# Nanobody mutations against a GIY-YIG domain-containing protein

The target was a GIY-YIG domain-containing protein from Alphaproteobacteria.

Target sequence: MSGQTAFWFKLVVPEGIDLSRPGIYQWTIEGVGTYIGQSRNLRSRLREYDNNVRKLAAGLPYRKSKPYAFRAVHRELHAAKSSGAEITVTILENCGLKELNARERFWIAARATLNGPHTAR

Starting nanobody, numbered sequentially like the target: QVQLVESGGSLVQPGGSLRLSCAASGRTFIIIAIGWFRQAPGKEREFVAAIDPAINYTNYADSAKGRFTLSRDNTKNTVYLQMNSLKPDDTAVYYCAAGRLLPVSTRPRNYDYWGQGTQVTVSS

The two are predicted to dock like this:
């Protein structure tokens, strides 16, 4: 009954963060790099990552209508998990919905190594 | 690219206090996490405490909790380790370390820059 399953990854939530709100997060994959993302609801996004990597591990489709549409970050997380790498997601900040894009760009420039065309430093 | 210089190591009696300083210079804007490790003779380097100041996240080793406090002065690029209630088991060379990876890591291999160390000896 109370055997609630934790996420398969390590979660770091600094004091004052509210997972039910919008914010910016960072994946840190040991030996691989860092990925910055944003969400209108952090908890929901964490569950999506949890579910999508479990689907990849089980050979299940991303969605019925788009069975192969896993994102590159999902595939990288799956590969790292399979190799036993330490994988952590850190919540960097809560921010307002209107600020999400600007704050994500800031953190990508500051810390990202795995994001798409916006990750070069 | 980044240089770290520790100071403040000394001989102190059990129960005493000591404050270590780590001054960072060079391209300090690339540092995400900075903190302290220590190494006693014959032992592996072990995590003491580190901070990611941009998100106000600090992590302490169990052996440091309640006795040691990590703080930072952004205007001087300096991190301090206030050590209280010192015990003989705290005797070690203390190393400042800085890295570009988050979250704050307890693993030495995740830190890119290291100081030369400062000796702390706790003895009667």
């Amino acid at each position: 009954m109370s055997g609630q399953t934790a996420f398969w990854f390590k979660l770091v939530v600094p004091e004052g963060i509210d997972l039910s709100r919008p914010g910016i997060y960072q994946w840190t994959i040991e030996g691989v790099g860092t990925y910055i993302g944003q969400s209108r609801n952090l908890r929901s996004r964490l569950r999506e990552y949890d579910n999508n990597v479990r689907k990849l591990a089980a050979g299940l489709p991303y969605r019925k209508s788009k069975p192969y549409a896993f994102r590159a970050v999902h595939r990288e997380l799956h590969a790292a998990k399979s190799s036993g790498a330490e994988i952590t997601v850190t919540i960097l900040e809560n921010c307002g919905l209107k600020e999400l894009n600007a704050r994500e760009r800031f953190w990508i420039a500051a810390r990202a190594t795995l994001n798409g065309p916006h990750t070069a430093r | 690219q980044v240089q770290l210089v520790e100071s403040g190591g000394s001989l102190v009696q059990p129960g005493g206090s000591l404050r270590l300083s780590c001054a960072a210079s060079g391209r300090t804007f690339i540092i995400i996490a900075i903190g302290w490790f220590r190494q006693a003779p014959g032992k592996e380097r072990e995590f003491v405490a580190a901070i990611d100041p941009a998100i106000n996240y600090t992590n302490y080793a169990d052996s440091a909790k309640g006795r040691f406090t990590l703080s930072r002065d952004n205007t001087k690029n300096t991190v301090y380790l206030q050590m209280n209630s010192l015990k003989p088991d705290d005797t070690a060379v203390y190393y400042c370390a800085a890295g570009r990876l988050l979250p704050v890591s307890t693993r030495p291999r995740n830190y890119d820059y290291w100081g030369q160390g400062t000796q702390v000896t706790v003895s009667s």

All structures and binding effects described here were predicted by computation, not observed in experiments.

## Step 1: Ile55 to Arg

Ile55, in the nanobody's CDR2, rested against the target's Leu92 and Trp107. With arginine there, the design ranked worse and was dropped. No reliable binding pose emerged, probably because a long, charged side chain suited this hydrophobic patch poorly.

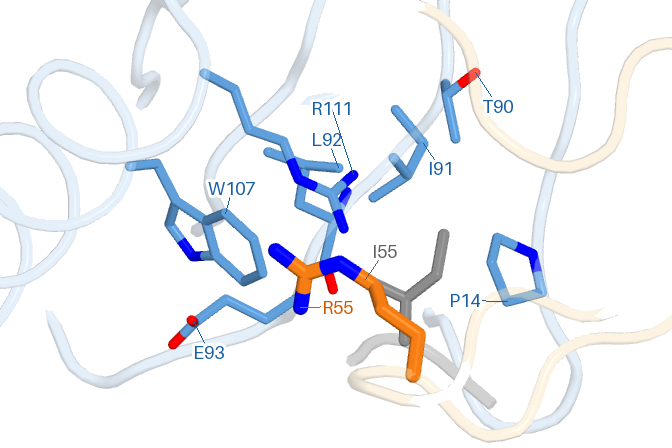
Ile55 to Arg, overlaid on the earlier pose near target Leu92 and Trp107, with the old side chain gray, the new one orange and target residues blue. The close-ups each come from a single predicted structure, whose polar contacts are dashed; the discussion ignores those that don't recur across predictions.

## Step 2: Tyr57 to Val, Arg107 to Trp, Arg109 to Gly

Tyr57 in CDR2 touched the target's Val12, while both CDR3 arginines formed salt bridges with its Glu30. The variant ranked worse than the starting design. Its placement was uncertain, and losing both positive partners of that glutamate may have contributed.

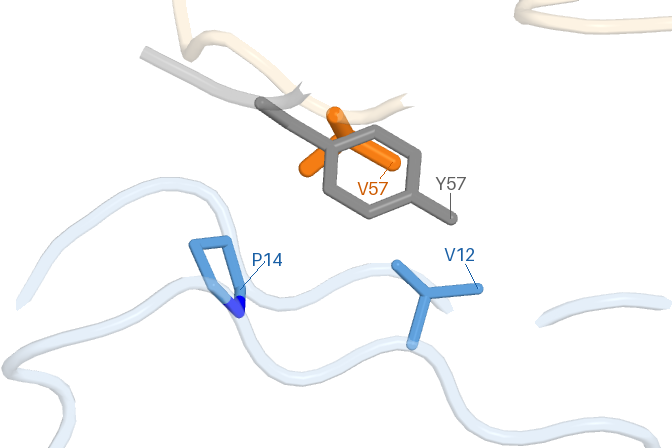
Tyr57 to Val, with target Val12 and Pro14.

## Step 3: Ile55 to Thr, Leu102 to Phe, Arg107 to Leu

Ile55 covered target Leu92 and Trp107. In CDR3, Leu102 grazed target Thr28 and Arg107 paired with target Glu30. This combination ranked worse and yielded no dependable pose. It reduced hydrophobic surface at position 55 and removed a charge, but neither could be singled out.

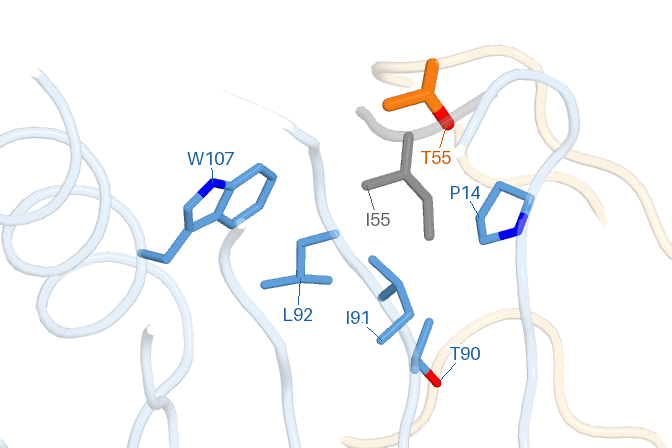
Ile55 to Thr, overlaid on the earlier pose near target Leu92 and Trp107.

## Step 4: Ile32 to Val, Ala54 to Leu, Ile55 to Ala

Ile32 in CDR1 leaned on the target's Arg111, Ala54 in CDR2 on its Trp107, and Ile55 on its Leu92 and Trp107. The result ranked worse, with the binding position unresolved. Moving bulk from position 55 to 54 may have spoiled the fit around the tryptophan.

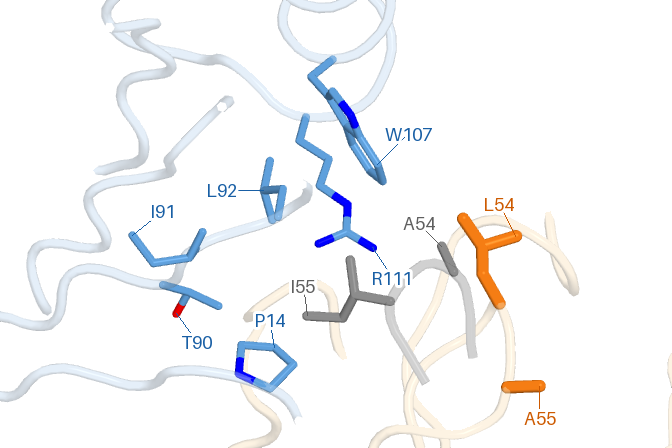
Ile55 to Ala and Ala54 to Leu, overlaid on the earlier pose near target Leu92, Trp107 and Arg111.

## Step 5: Ile32 to Ala, Asp52 to Ser, Leu101 to Asp

Ile32 touched target Arg111, and Asp52 in CDR2 formed a salt bridge with it. Leu101 in CDR3 brushed target Thr34. Together the mutations ranked worse. No trustworthy complex was predicted, perhaps because the arginine lost its acidic partner, although the new charge at 101 could also have mattered.

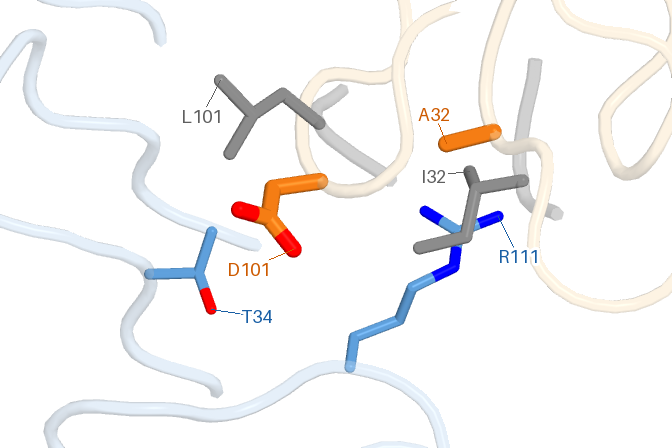
Leu101 to Asp and Ile32 to Ala, with target Thr34 and Arg111.

## Step 6: Ile32 to Glu, Leu102 to Glu, Pro103 to Asn

Ile32 lay against target Arg111, while Pro103 and, faintly, Leu102 met target Thr28. The variant ranked worse, so the starting sequence remained the working design. The pose was unclear, and exchanging nonpolar side chains for polar ones may have made these surfaces costlier to bury.

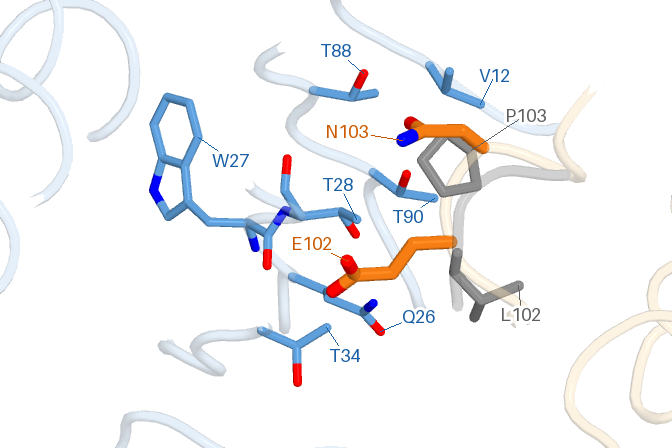
Leu102 to Glu and Pro103 to Asn, overlaid on the earlier pose near target Gln26, Thr28 and Thr90.

## Step 7: Leu102 to His

Leu102 only skimmed Thr28 on a target strand. Histidine ranked better and entered the working design. It settled against Thr28, the backbone of Leu101 gained a hydrogen bond to target Gln26, and Pro103 moved from Thr28 to target Thr90. The polar ring probably seated CDR3 better on these polar strand residues.

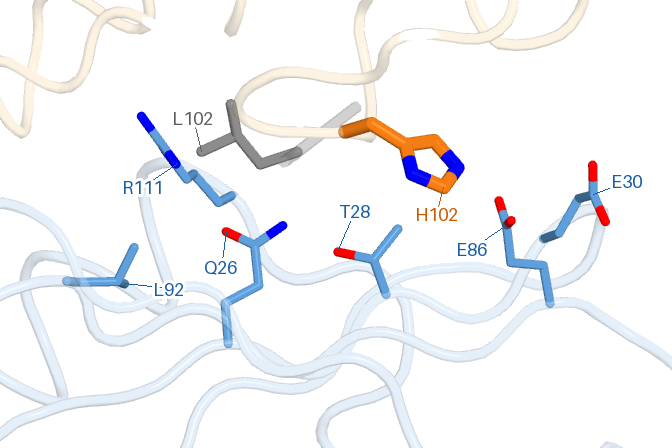
Leu102 to His, with target Gln26, Thr28 and Glu30.

## Step 8: Tyr57 to Val, Pro103 to Thr, Asn110 to Tyr

Tyr57 touched target Val12 and Pro14, Pro103 touched target Gln26 and Thr90, and Asn110 in CDR3 hydrogen-bonded to target Glu86. The trio ranked far worse and was discarded. Without a credible pose, the loss could not be traced to any one site.

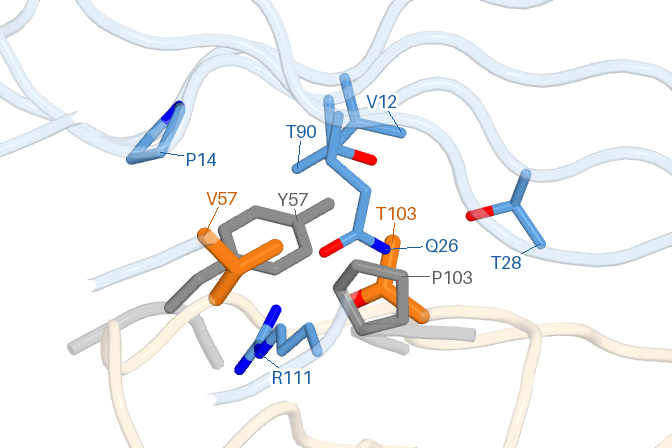
Pro103 to Thr and Tyr57 to Val, with target Val12, Pro14, Gln26 and Thr90.

## Step 9: Ile31 to Asn, His102 to Pro, Asn110 to Tyr

Ile31 in CDR1 had no lasting target contact, His102 sat on target Thr28, and Asn110 bonded to target Glu86. This set ranked better and became the working design.

The pose shifted. Asn31 lightly met target Ala110 and Arg111, Pro102 lay across target Gln26, Thr28 and Thr34, and Tyr110 grazed target Glu30. The nanobody's Ile30 now nestled against target Phe106 and Trp107, with a backbone hydrogen bond to Arg111. This foothold on the helix may have outweighed losing the Ile32 contact and step 7's gains at Gln26 and Thr90.

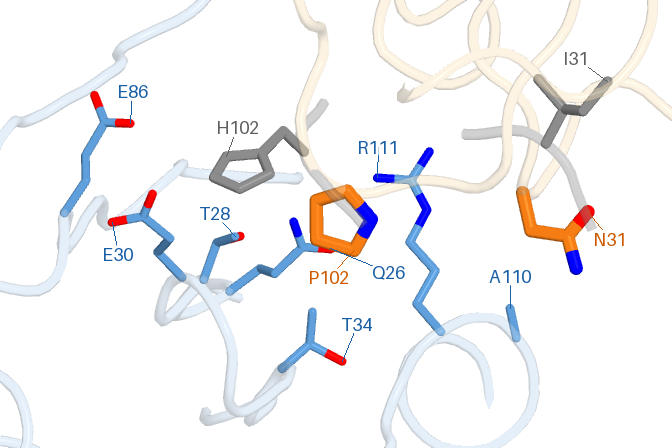
His102 to Pro and Ile31 to Asn, with target Gln26, Thr28, Thr34, Ala110 and Arg111.

## Step 10: Tyr57 to Val, Pro102 to His, Arg107 to His

Tyr57 touched target Val12, Pro102 spanned target Gln26, Thr28 and Thr34, and Arg107 just reached target Glu30. The ranking hardly moved, and the working design stayed. Val57 met target Val12 and Pro14, His102 met Thr28 and Glu30, and Tyr110 closed on Glu30, while His107 made no persistent contact. The gains and losses apparently balanced.

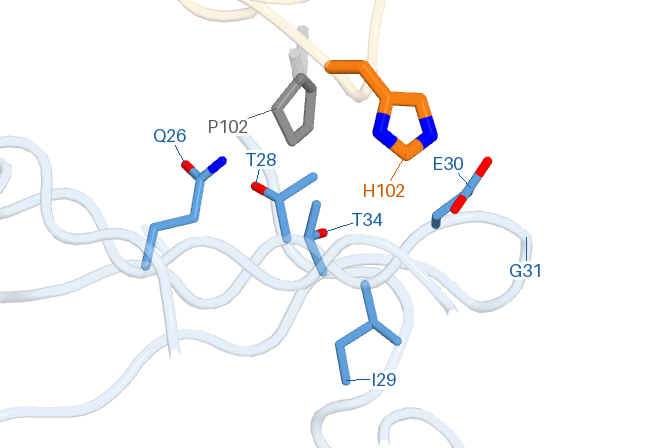
Pro102 to His, with target Gln26, Thr28, Glu30 and Thr34.

## Step 11: Leu101 to Glu

Leu101 rested against the target's Arg111. Glutamate ranked far worse and was not kept. It formed no salt bridge with the arginine and only brushed target Thr28, Gly33 and Thr34. Pro102 traded packing against target Gln26 for a backbone hydrogen bond, and Tyr110 met target Glu30. These changes probably could not offset replacing a hydrophobic contact with an unpaired charge.

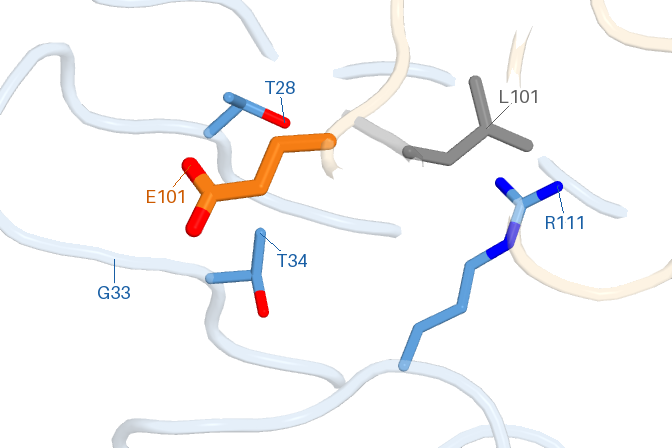
Leu101 to Glu, with target Thr28, Gly33, Thr34 and Arg111.

## Step 12: Ala54 to Asp

Ala54 sat against target Trp107. The aspartate variant ranked far worse and was set aside. It could not be placed reliably, plausibly because a carboxylate pressed against the aromatic ring would lose favorable interactions with water.

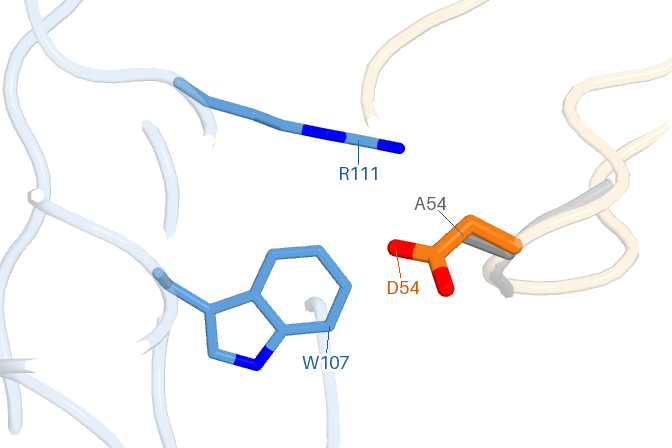
Ala54 to Asp, overlaid on the earlier pose near target Trp107 and Arg111.

## Step 13: Pro103 to Thr

Pro103 had no consistent contact in the working design. Threonine ranked about the same and was not adopted. Thr103 reached target Thr28, Leu101 gained target Thr28 and Gly33, and Pro102 swapped packing against target Gln26 for a backbone hydrogen bond. Why the added contacts brought no benefit was unclear.

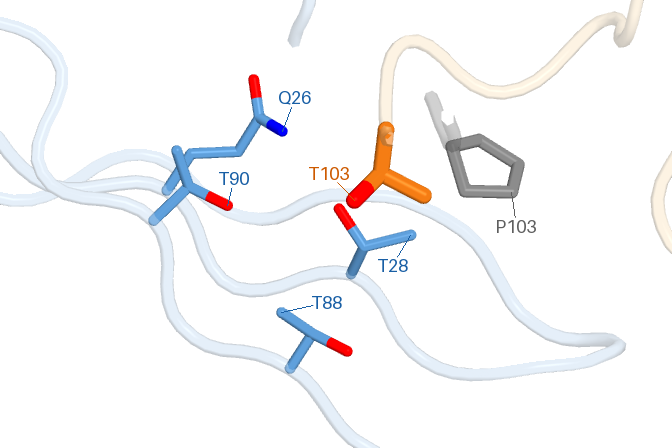
Pro103 to Thr, with target Gln26, Thr28 and Thr90.

## Step 14: Leu101 to Tyr, Pro102 to Asn, Arg107 to Lys

Leu101 touched target Arg111, Pro102 covered target Gln26, Thr28 and Thr34, and Arg107 grazed target Glu30. The mutations ranked worse and were rejected. Tyr101 skimmed Gln26 and Thr34, Asn102 kept only Thr28, and Lys107 just reached target Glu86. The nanobody's Ile30 lost its hold on the target helix, a likely contributor to the decline.

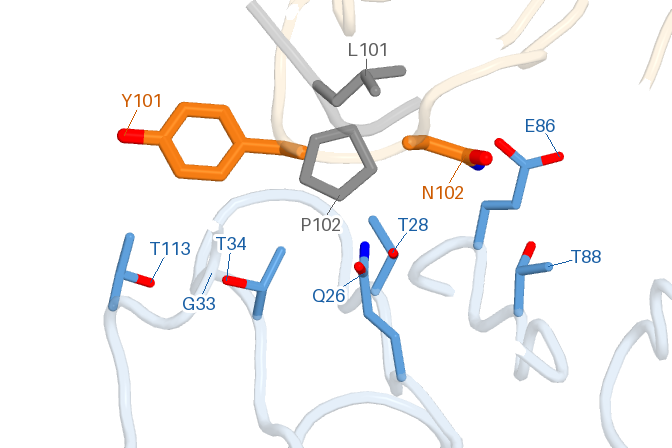
Pro102 to Asn and Leu101 to Tyr, with target Gln26, Thr28 and Thr34.

## Step 15: Tyr57 to Val, Pro103 to Thr, Tyr110 to Asn

Tyr57 touched target Val12, Pro103 had no stable partner, and Tyr110 brushed target Glu30. The variant ranked better, and all three mutations were carried forward. Val57 met target Pro14, Thr103 met target Thr28, and Asn110 lay against Glu30 while hydrogen-bonding to target Glu86. Leu101 and Pro102 rearranged as in step 13. Since Thr103 alone had been neutral, the gain probably needed at least one of its companions.

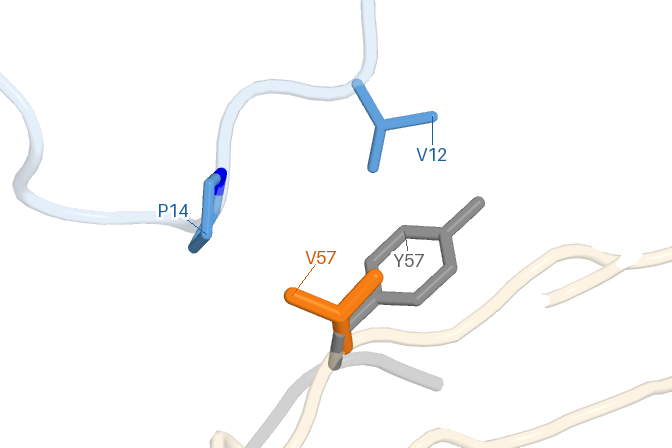
Tyr57 to Val, with target Val12 and Pro14.

## Step 16: Gly99 to Asn, Val104 to Pro, Asn110 to Tyr

In CDR3, Gly99 had no regular contact, Val104 grazed target Lys10, and Asn110 engaged target Glu30 and Glu86. The combination ranked better and became the working design.

Asn99 brushed Glu30, Pro104 made no lasting contact, and Tyr110 lay over target Glu30 and Gly31. Leu101 left target Thr28 for target Gly31, Val32 and Thr34. Pro102 lost Thr34, and both Ser105 and position 110 lost hydrogen bonds to Glu86. Removing glycine and adding proline may have stiffened CDR3 in a shape that suited this stretch of the target.

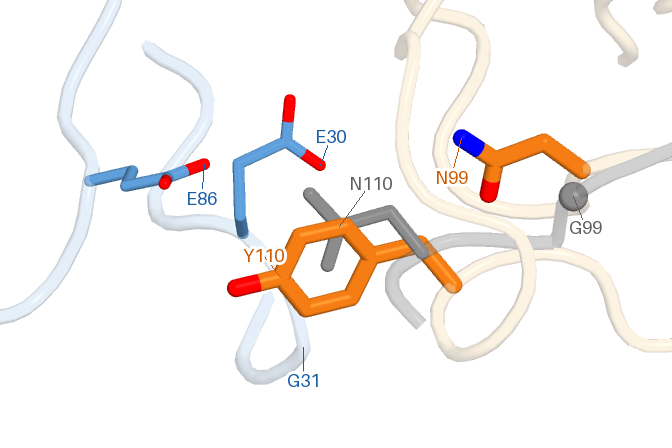
Asn110 to Tyr and Gly99 to Asn, with target Glu30, Gly31 and Glu86.

## Step 17: Asn31 to Ile, Val57 to Tyr, Tyr110 to Asn

Asn31 lightly touched target Ala110 and Arg111, Val57 met target Pro14, and Tyr110 covered target Glu30 and Gly31. These reversions ranked far worse and were dropped.

The pose shifted, leaving Ile31 without a steady partner, Tyr57 on target Val12 and Pro14, and Asn110 bonded to target Glu86. Ile32 and Pro102 regained earlier contacts, but Ile30 left the target helix. Its foothold had arrived with Asn31 and disappeared with it, suggesting a link, though position 31 was never mutated alone.

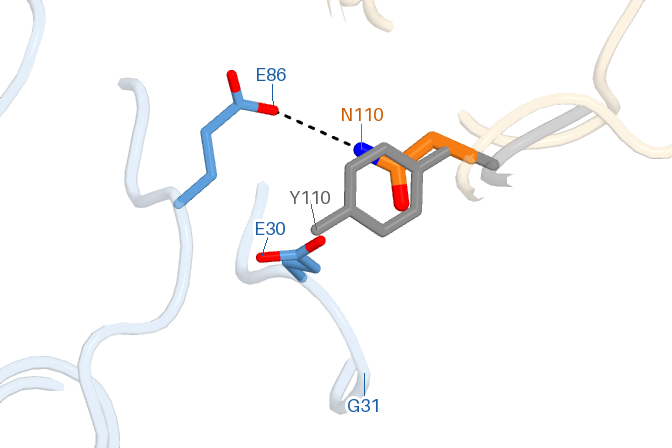
Tyr110 to Asn, with target Glu30, Gly31 and Glu86.

## The resulting design

The step 16 design was the best overall, ranking far better than the start with a confidently predicted interface.

Final sequence: QVQLVESGGSLVQPGGSLRLSCAASGRTFINIAIGWFRQAPGKEREFVAAIDPAINVTNYADSAKGRFTLSRDNTKNTVYLQMNSLKPDDTAVYYCAANRLPTPSTRPRYYDYWGQGTQVTVSS

Its mutated residues were Asn31, Val57, Asn99, Pro102, Thr103, Pro104 and Tyr110. These included the very trio that ranked far worse in step 8, so their effect evidently depended on the surrounding sequence.

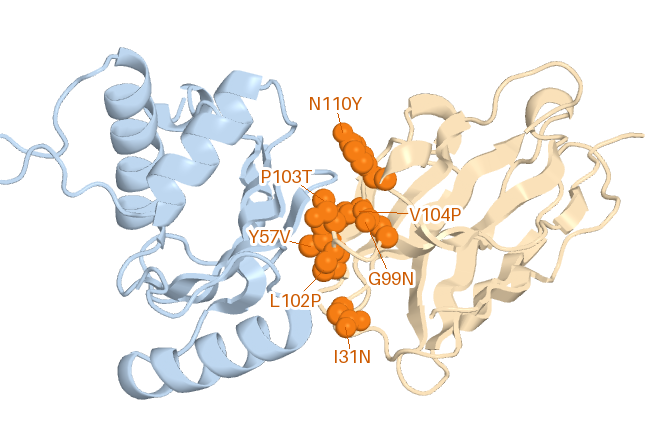
The final complex, with the target pale blue, the nanobody pale orange and side chains that differ from the start as orange spheres.

## What this target wants from a binder

The predictions favored hydrophobic cover around the target's Trp107, with nanobody Ile30 against Phe106 and Trp107, and Ile55 against Leu92 and Trp107. Target Arg111 took a salt bridge from Asp52 and a backbone hydrogen bond from Ile30. A small, uncharged residue at 54 and the polar Asn31 accompanied this arrangement, and valine sufficed at 57, against target Pro14.

In CDR3, the favored design laid a nonpolar Leu101 along target Gly31 to Thr34. The compact Pro102 touched Arg111 and bonded through its backbone to target Gln26, while Thr103 hydrogen-bonded to target Thr28. A positive Arg107 paired with target Glu86, and an aromatic Tyr110 covered target Glu30 and Gly31. Most of these preferences came from combined mutations or modelled contacts, so individual contributions remained uncertain.

The clearest things to avoid were arginine at 55, aspartate at 54 and glutamate at 101, each of which ranked worse on its own by a route that probably involved putting charge into a nonpolar contact. The predictions also disfavored combinations that pulled Ile30 away from the target helix.